Interviewer: Which surface of the target does this minibinder cover?

Designer: An exposed strand and the neighboring helix surface of a CinA family protein from a Bacillota bacterium. Every structure and binding outcome here is computed rather than measured.

Interviewer: The target sequence is: MIQQLFKKLEKEKLMLSSVESLTGGLFAASITSVPGASSIFSGGTVTYSLEAKRKFGVEAKTLEEFGAISKETAVEMAKNCLRNFSSQVAISFTGNAGPSSSEGKAVGLVFITIIIKTNTIEKTYNYRLNLDGDRAMIREQCVNFGIKTIMEKLNLLFPEEEK

The starting binder, our first parent sequence, is: MITVDTKNGIFYVSSLDEESAKELEKHVKGGKLRLVIEKDAKISAEAERLLRELFAKLDEVDIEIR

The predicted pose of the binder on its target:
């Protein structure tokens, strides 16, 4: 699956970037595990604390009103990711991997935003997931969901030509 | 099966076939769609194709997977 995503990004000449909270860099590690990833991956960052999110460009008002574990924060994370890494595809991950609740929100509540932005296209896909399992399983599910979902959206937006 | 929360504009999906997917498409407004989908929802192949086409046309899609 990662290799298919890699080939699709290469074919379409799109750069991917990521910003991760609960997943702690696992998404970027998965992408960069494929030799030649520099041709399709601009970079990624981990904004684990509230201050790190603010420094990355998430508005203080958003964090105060909605918290770090929210659609609104995930969207701002992804928008800043596009800008900061000069990419066309950005994905953000924020949520509660457990084992304890955070912000009064359930373990397994995760928000993922994917933005695909070129000169002619700007699409935003927001996901609110309620994941089962322990901390490691929740984090892995986020990463796998992200890889699969980006590839699916790219195939929809940039379909193969038929002869 | 689709249940619509018209007050908040949210489509709740426990199953979806071709006809119900076409009906859902008619109610989408403003280039945005918000869905709540059950993990075990039964979605036919044709409904899935229609949803994918719809998602490609929209500017913003909000999806909750329960």
């Amino acid at each position: 699956m990662i290799q298919q995503l890699f080939k699709k990004l290469e074919k379409e000449k799109l750069m991917l970037s990521s910003v991760e909270s609960l997943t702690g860099g696992l998404f970027a590690a998965s992408i960069t595990s494929v030799p030649g990833a520099s041709s399709i991956f601009s970079g990624g960052t981990v904004t684990y604390s509230l201050e790190a999110k603010r420094k990355f460009g998430v508005e203080a008002k958003t964090l105060e009103e909605f918290g770090a574990i929210s659609k609104e924060t995930a969207v701002e994370m992804a928008k800043n990711c596009l800008r900061n890494f000069s990419s066309q595809v950005a994905i953000s991950f924020t949520g509660n991997a457990g084992p304890s609740s955070s912000e009064g929100k359930a373990v397994g509540l995760v928000f993922i935003t994917i933005i695909i932005k070129t000169n002619t296209i700007e699409k935003t896909y927001n996901y609110r997931l309620n994941l089962d399992g322990d901390r490691a399983m929740i984090r892995e599910q986020c990463v796998n969901f992200g890889i699969k979902t980006i590839m699916e959206k790219l195939n929809l937006l940039f379909p193969e030509e038929e002869k | 099966m689709i249940t619509v929360d018209t007050k908040n504009g949210i489509f709740y999906v426990s199953s979806l076939d071709e006809e119900s997917a076409k009906e859902l498409e008619k109610h989408v407004k403003g280039g945005k769609l918000r869905l709540v989908i059950e993990k075990d929802a039964k979605i036919s192949a044709e409904a899935e194709r229609l949803l994918r086409e719809l998602f490609a046309k929209l500017d913003e899609v909000d999806i909750e997977i329960r």

What does E60Q+D62E+I63L+I65N do to the binder?

Designer: All four sit in its fourth strand, which pairs with the target strand. E60 touches target T124 and N126, D62 forms a salt bridge with target K71, I63 rests on target Y127, and I65 meets target L129 and F145. The mutant is predicted to destabilize the complex greatly. No reliable binding mode emerges, and no single substitution can be blamed.

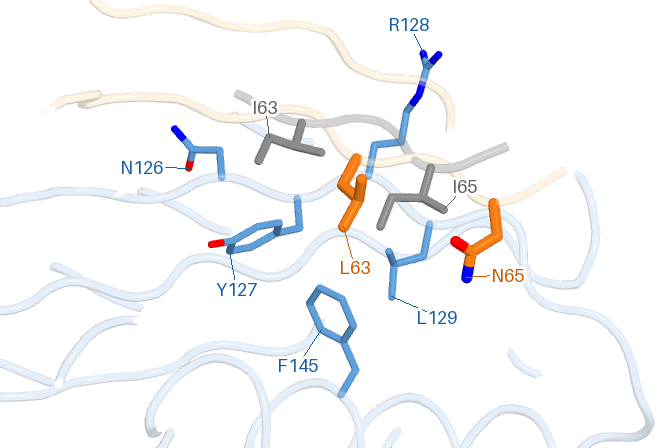
Binder I63L+I65N near target Y127, L129 and F145, with old side chains gray, new ones orange and target residues blue. Throughout, dashed lines are the polar contacts of just the one model drawn; only those that persist from model to model count as bonds in the text.

Interviewer: What about R66L?

Designer: R66 ends the binder and only grazes target N130. Leucine is predicted to destabilize the complex severely, leaving the binder's placement uncertain. So faint a contact doesn't explain that.

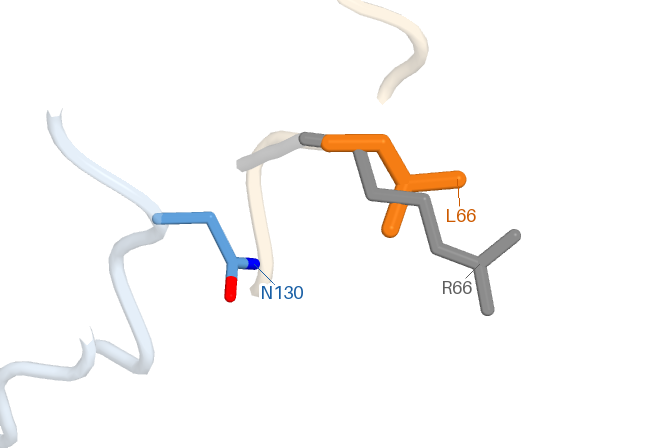
R66L laid onto the parent's pose, beside target N130.

Interviewer: And E60R?

Designer: In the binder strand, E60 lies against target T124 and hydrogen-bonds to target N126. Strong destabilization is predicted, with no dependable pose. Reversing the charge may be unfavorable on this lysine-bearing surface.

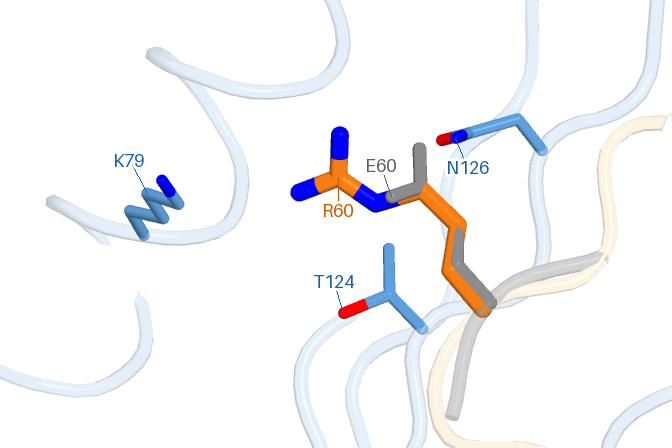
E60R with target K79, T124 and N126.

Interviewer: How does I65F fare?

Designer: Binder I65 makes backbone hydrogen bonds with target R128 and N130, while its side chain meets target L129 and F145. The substitution is predicted to destabilize the complex greatly. Docking becomes uncertain, perhaps because a rigid ring cannot fit where the smaller, branched isoleucine does.

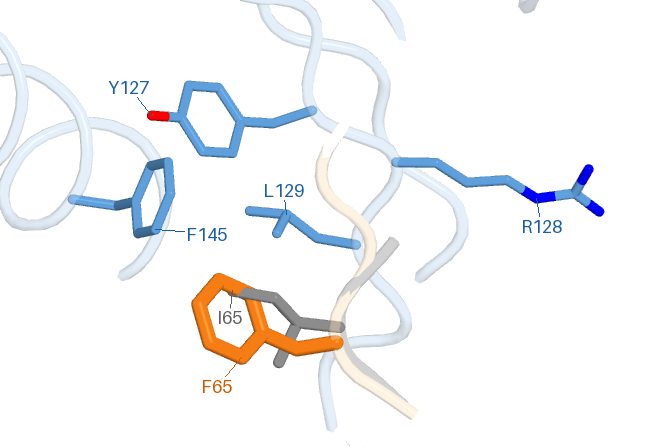
I65F overlaid on the parent's pose, near target L129 and F145.

Interviewer: What happens with R52E+A56D+V61T+D62E?

Designer: In the binder's second helix, R52 leans on target L156 and the A56 backbone bonds to target K123. In its strand, V61 contacts target Y125 and D62 pairs with target K71. The predicted complex is much less stable and has no settled geometry. Putting polar groups against hydrophobic target residues may contribute.

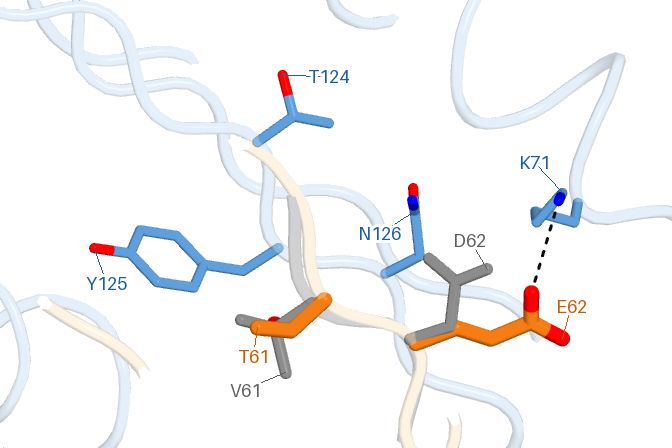
V61T+D62E with target K71, Y125 and N126.

Interviewer: And F55E?

Designer: F55, in that same helix, only brushes target Y125 and K153. Glutamate is predicted to stabilize the complex, so this mutant becomes the parent sequence. E55 forms a salt bridge with target K153, and binder E64 gains one with target R128. A charge pair probably offers more here than a loosely placed ring.

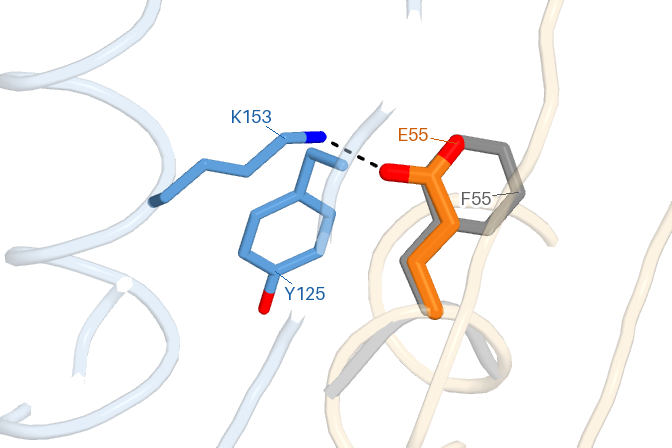
F55E with target Y125 and K153.

Interviewer: What does D62R+R66E do?

Designer: Binder D62 engages target K71 and N126, while R66 skims target N130. Together the substitutions are predicted to destabilize the complex sharply. No clear pose remains. Arginine might repel target K71, though its effect isn't isolated.

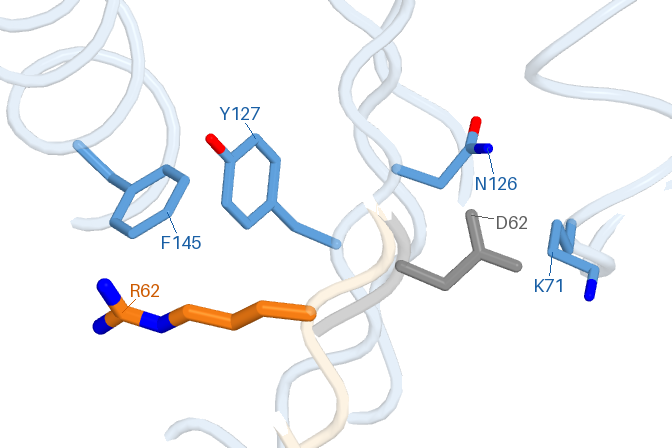
D62R near target K71 and N126.

Interviewer: How about A56D+E60D?

Designer: The binder's A56 backbone bonds to target K123, and E60 to target N126. The prediction is a large destabilization, without a trustworthy pose. Aspartate might bring charge too near the target's leucines at binder position 56, or fall short of its partner at 60.

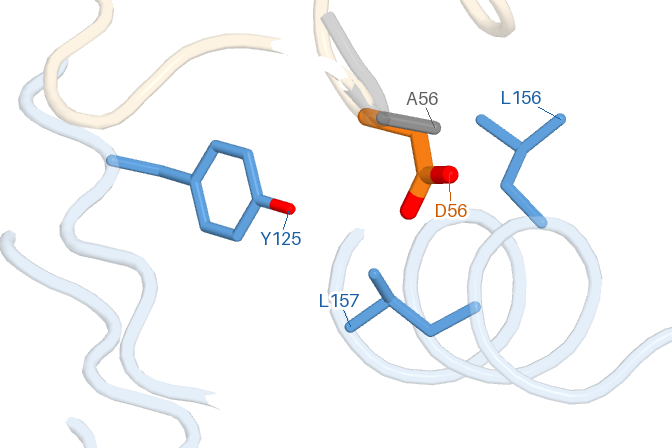
A56D with target Y125, L156 and L157.

Interviewer: And E55K?

Designer: Binder E55 holds the salt bridge to target K153. Lysine is predicted to destabilize the complex heavily, and the binder finds no definite position. Attraction presumably turns into repulsion, consistent with glutamate's advantage over phenylalanine.

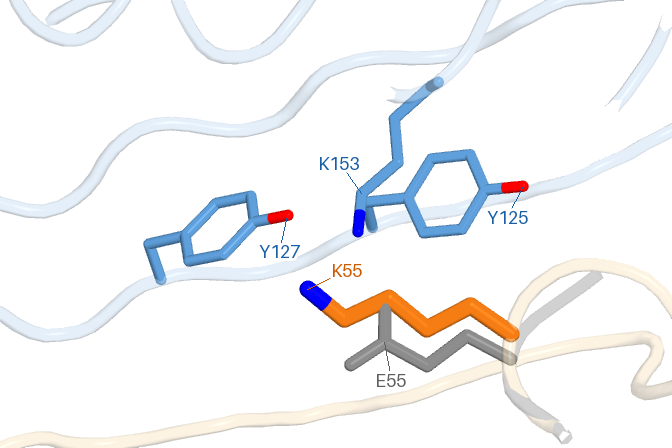
E55K placed on the parent's pose, near target Y125, Y127 and K153.

Interviewer: What comes of S20E+A21V+L24I+I63V?

Designer: The first three lie in the binder's first helix and have no lasting target contact. I63 rests on target Y127 and pairs its backbone with target N126 and R128. This mutant is predicted to stabilize the complex and becomes the parent sequence. V63 keeps the same contacts and the helix positions gain none, so the contacts leave the improvement unexplained.

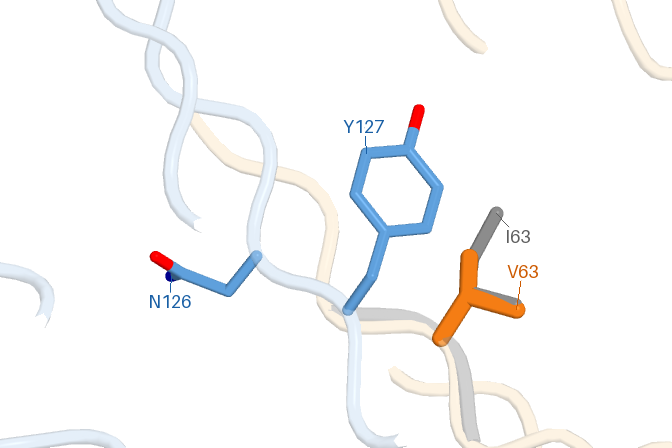
I63V with target N126 and Y127.

Interviewer: What about R52A?

Designer: Binder R52 touches target L156 but sits near the like charge of target K153. Predicted stability is essentially unchanged, and the parent sequence stays. Alanine hardly reaches L156, so lost packing may offset the relief from repulsion.

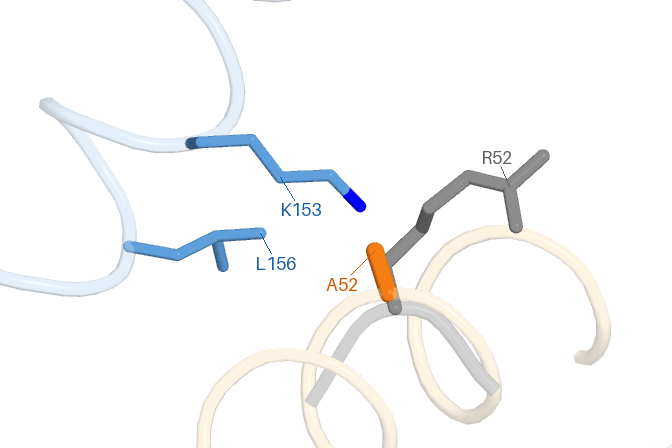
R52A with target K153 and L156.

Interviewer: And L58F?

Designer: L58, in the loop before the binder's fourth strand, bonds through its backbone to target K123. Phenylalanine is predicted to stabilize the complex and is carried forward. The backbone bond persists, binder R52 gains a salt bridge with target E152, and binder D62 loses its packing against target N126. The ring adds no target contact, so its effect may be indirect.

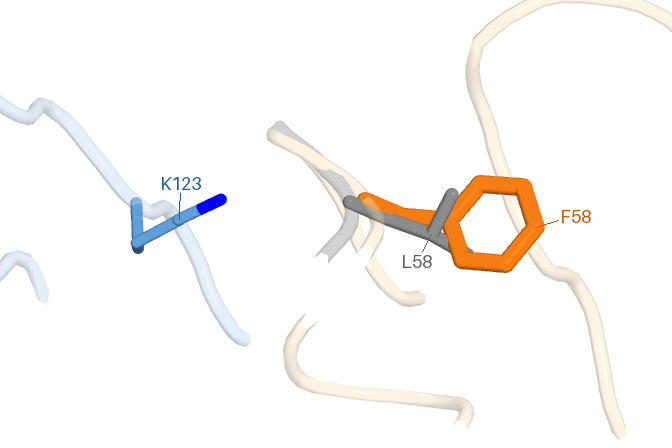
L58F beside target K123.

Interviewer: How does A56I+R66T turn out?

Designer: Binder A56 offers just its backbone bond to target K123, and R66 lightly touches target N130. Stabilization is predicted, and both substitutions join the parent sequence. I56 keeps the bond and nestles against target L156 and L157, while T66 remains marginal. The added hydrophobic packing is a plausible cause, but neither substitution appears alone.

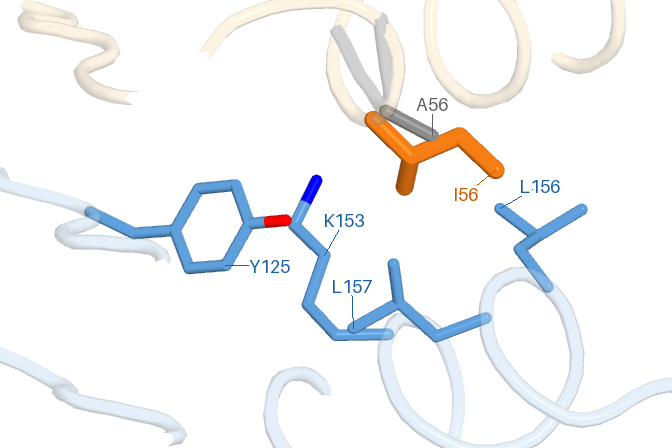
A56I near target Y125, L156 and L157.

Interviewer: What does K57E do?

Designer: K57, at the end of the binder's second helix, now has only slight contact with target K123. Glutamate is predicted to destabilize the complex greatly, with no reliable docking. The contacts don't account for this, since an acid near a lysine would seem favorable.

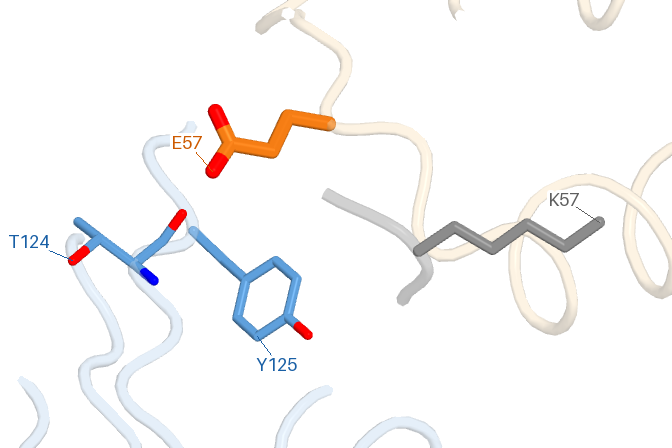
K57E superimposed on the parent's pose, near target T124 and Y125.

Interviewer: And R52N+E53N+K57R+E64Y?

Designer: In the binder helix, R52 lies near target K153, while E53 and K57 graze target L156 and K123, respectively. In the strand, E64 forms a salt bridge with target R128. The combination is predicted to destabilize the complex strongly. N52 packs against target L156, and N53 and R57 stay peripheral. Y64 still lies against R128 but cannot form the bridge, and binder I65 loses a hydrogen bond to target N130. Those losses may outweigh the new packing.

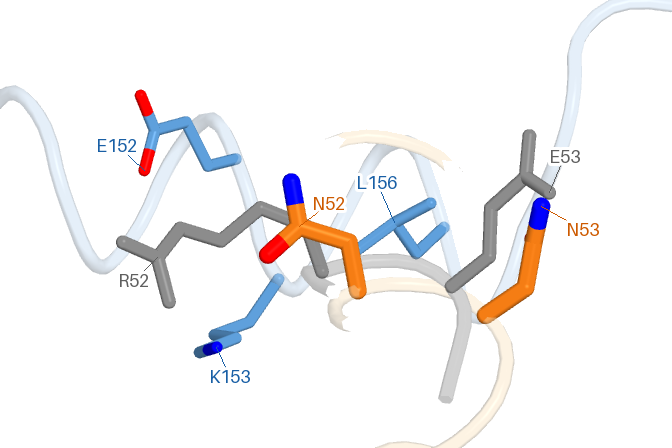
R52N+E53N with target E152, K153 and L156.

Interviewer: What about K57R+F58D+V61I+E64F?

Designer: Binder K57 and F58 brush target K123, V61 sits on target Y125, and E64 pairs with target R128. A far less stable complex is predicted, its arrangement unresolved. Losing the E64 salt bridge could matter again, though three other changes accompany it.

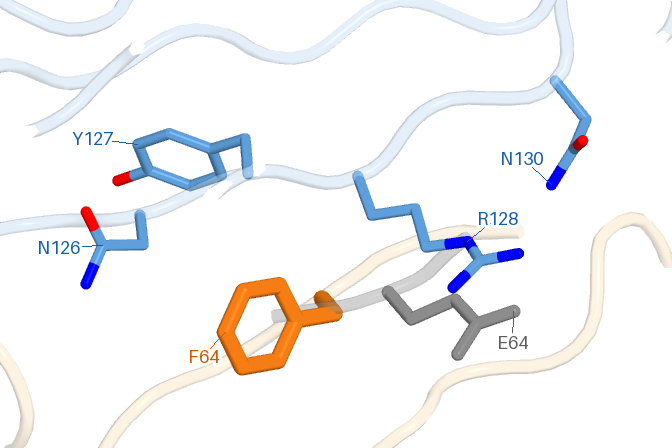
E64F laid onto the parent's pose, near target N126, R128 and N130.

Interviewer: And E55Y+I56A?

Designer: Binder E55 pairs with target K153, and I56 covers target L156 and L157. This mutant is predicted to destabilize the complex severely. Y55 scarcely reaches target Y125 and K153, and A56 retains only its backbone bond. Binder R52 regains contact with L156, apparently too little to replace both the salt bridge and the isoleucine's packing.

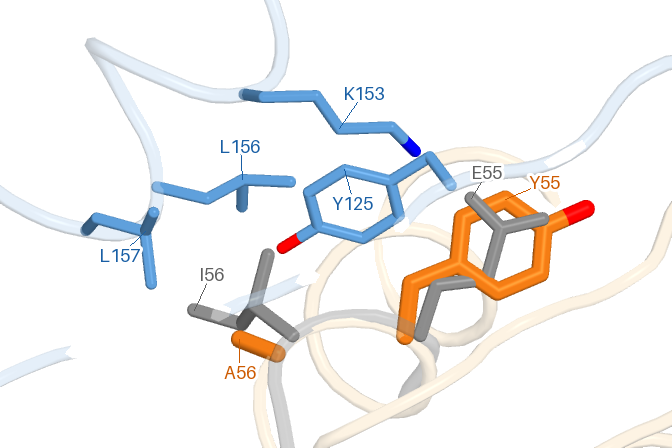
E55Y+I56A with target Y125, K153, L156 and L157.

Interviewer: What happens with K57E+F58E+D59E+D62S?

Designer: Binder K57 and F58 skim target K123, D59 forms a salt bridge with it, and D62 engages target K71 and N126. The substitutions are predicted to destabilize the complex greatly, and no credible pose results. Serine cannot keep the K71 bridge, but K57E alone already has a large effect, so the others' share is unknown.

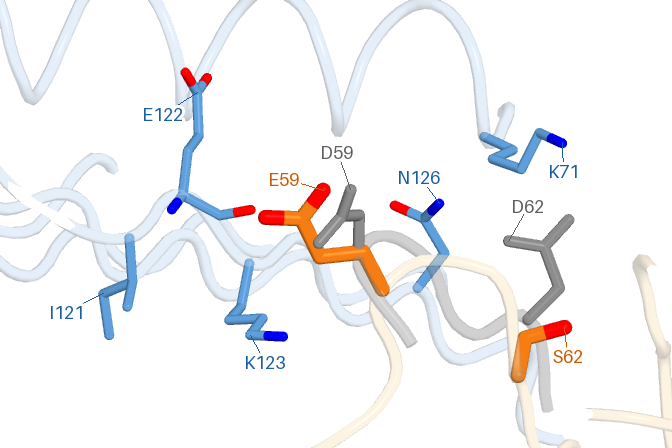
D59E+D62S overlaid on the parent's pose, near target K71, K123 and N126.

Interviewer: Which design comes out best overall?

Designer: The one carrying S20E+A21V+L24I+F55E+A56I+L58F+I63V+R66T. Its interface is confidently modelled, and its complex is predicted to be far more stable than the starting one.

Its sequence is: MITVDTKNGIFYVSSLDEEEVKEIEKHVKGGKLRLVIEKDAKISAEAERLLRELEIKFDEVDVEIT

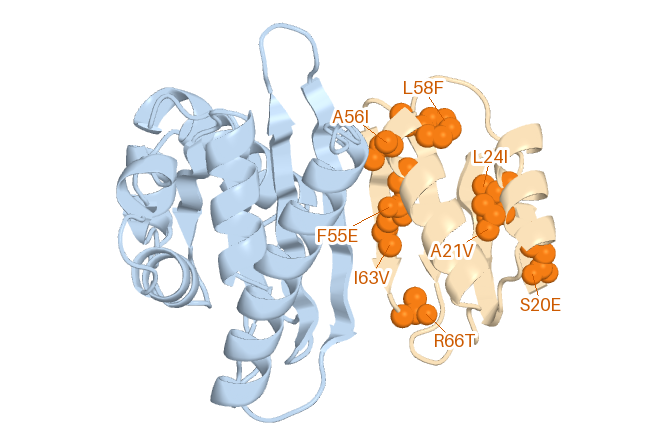
The whole final complex, with the target pale blue, the binder pale orange and side chains that differ from the start as orange spheres.

Interviewer: So what does this target want from a binder?

Designer: The predictions favor a strand whose backbone pairs along target T124 to N130. Compact, branched hydrophobic side chains at binder 61, 63 and 65 meet target Y125, Y127 and L129. Acids at binder 59, 62 and 64 match target K123, K71 and R128, while binder E60 bonds to target N126 and binder K39 pairs with target D132.

In the binder helix, they favor glutamate at 55 for target K153 and probably isoleucine at 56 for target L156 and L157. Phenylalanine at 58 helps for less evident reasons. They disfavor positive charge at 55 or 60 and phenylalanine at 65, and every mutant lacking an acid at 62 or 64 fares poorly, though always alongside other changes. They also disfavor glutamate at 57 and leucine at 66, even though those binder positions hardly touch the target.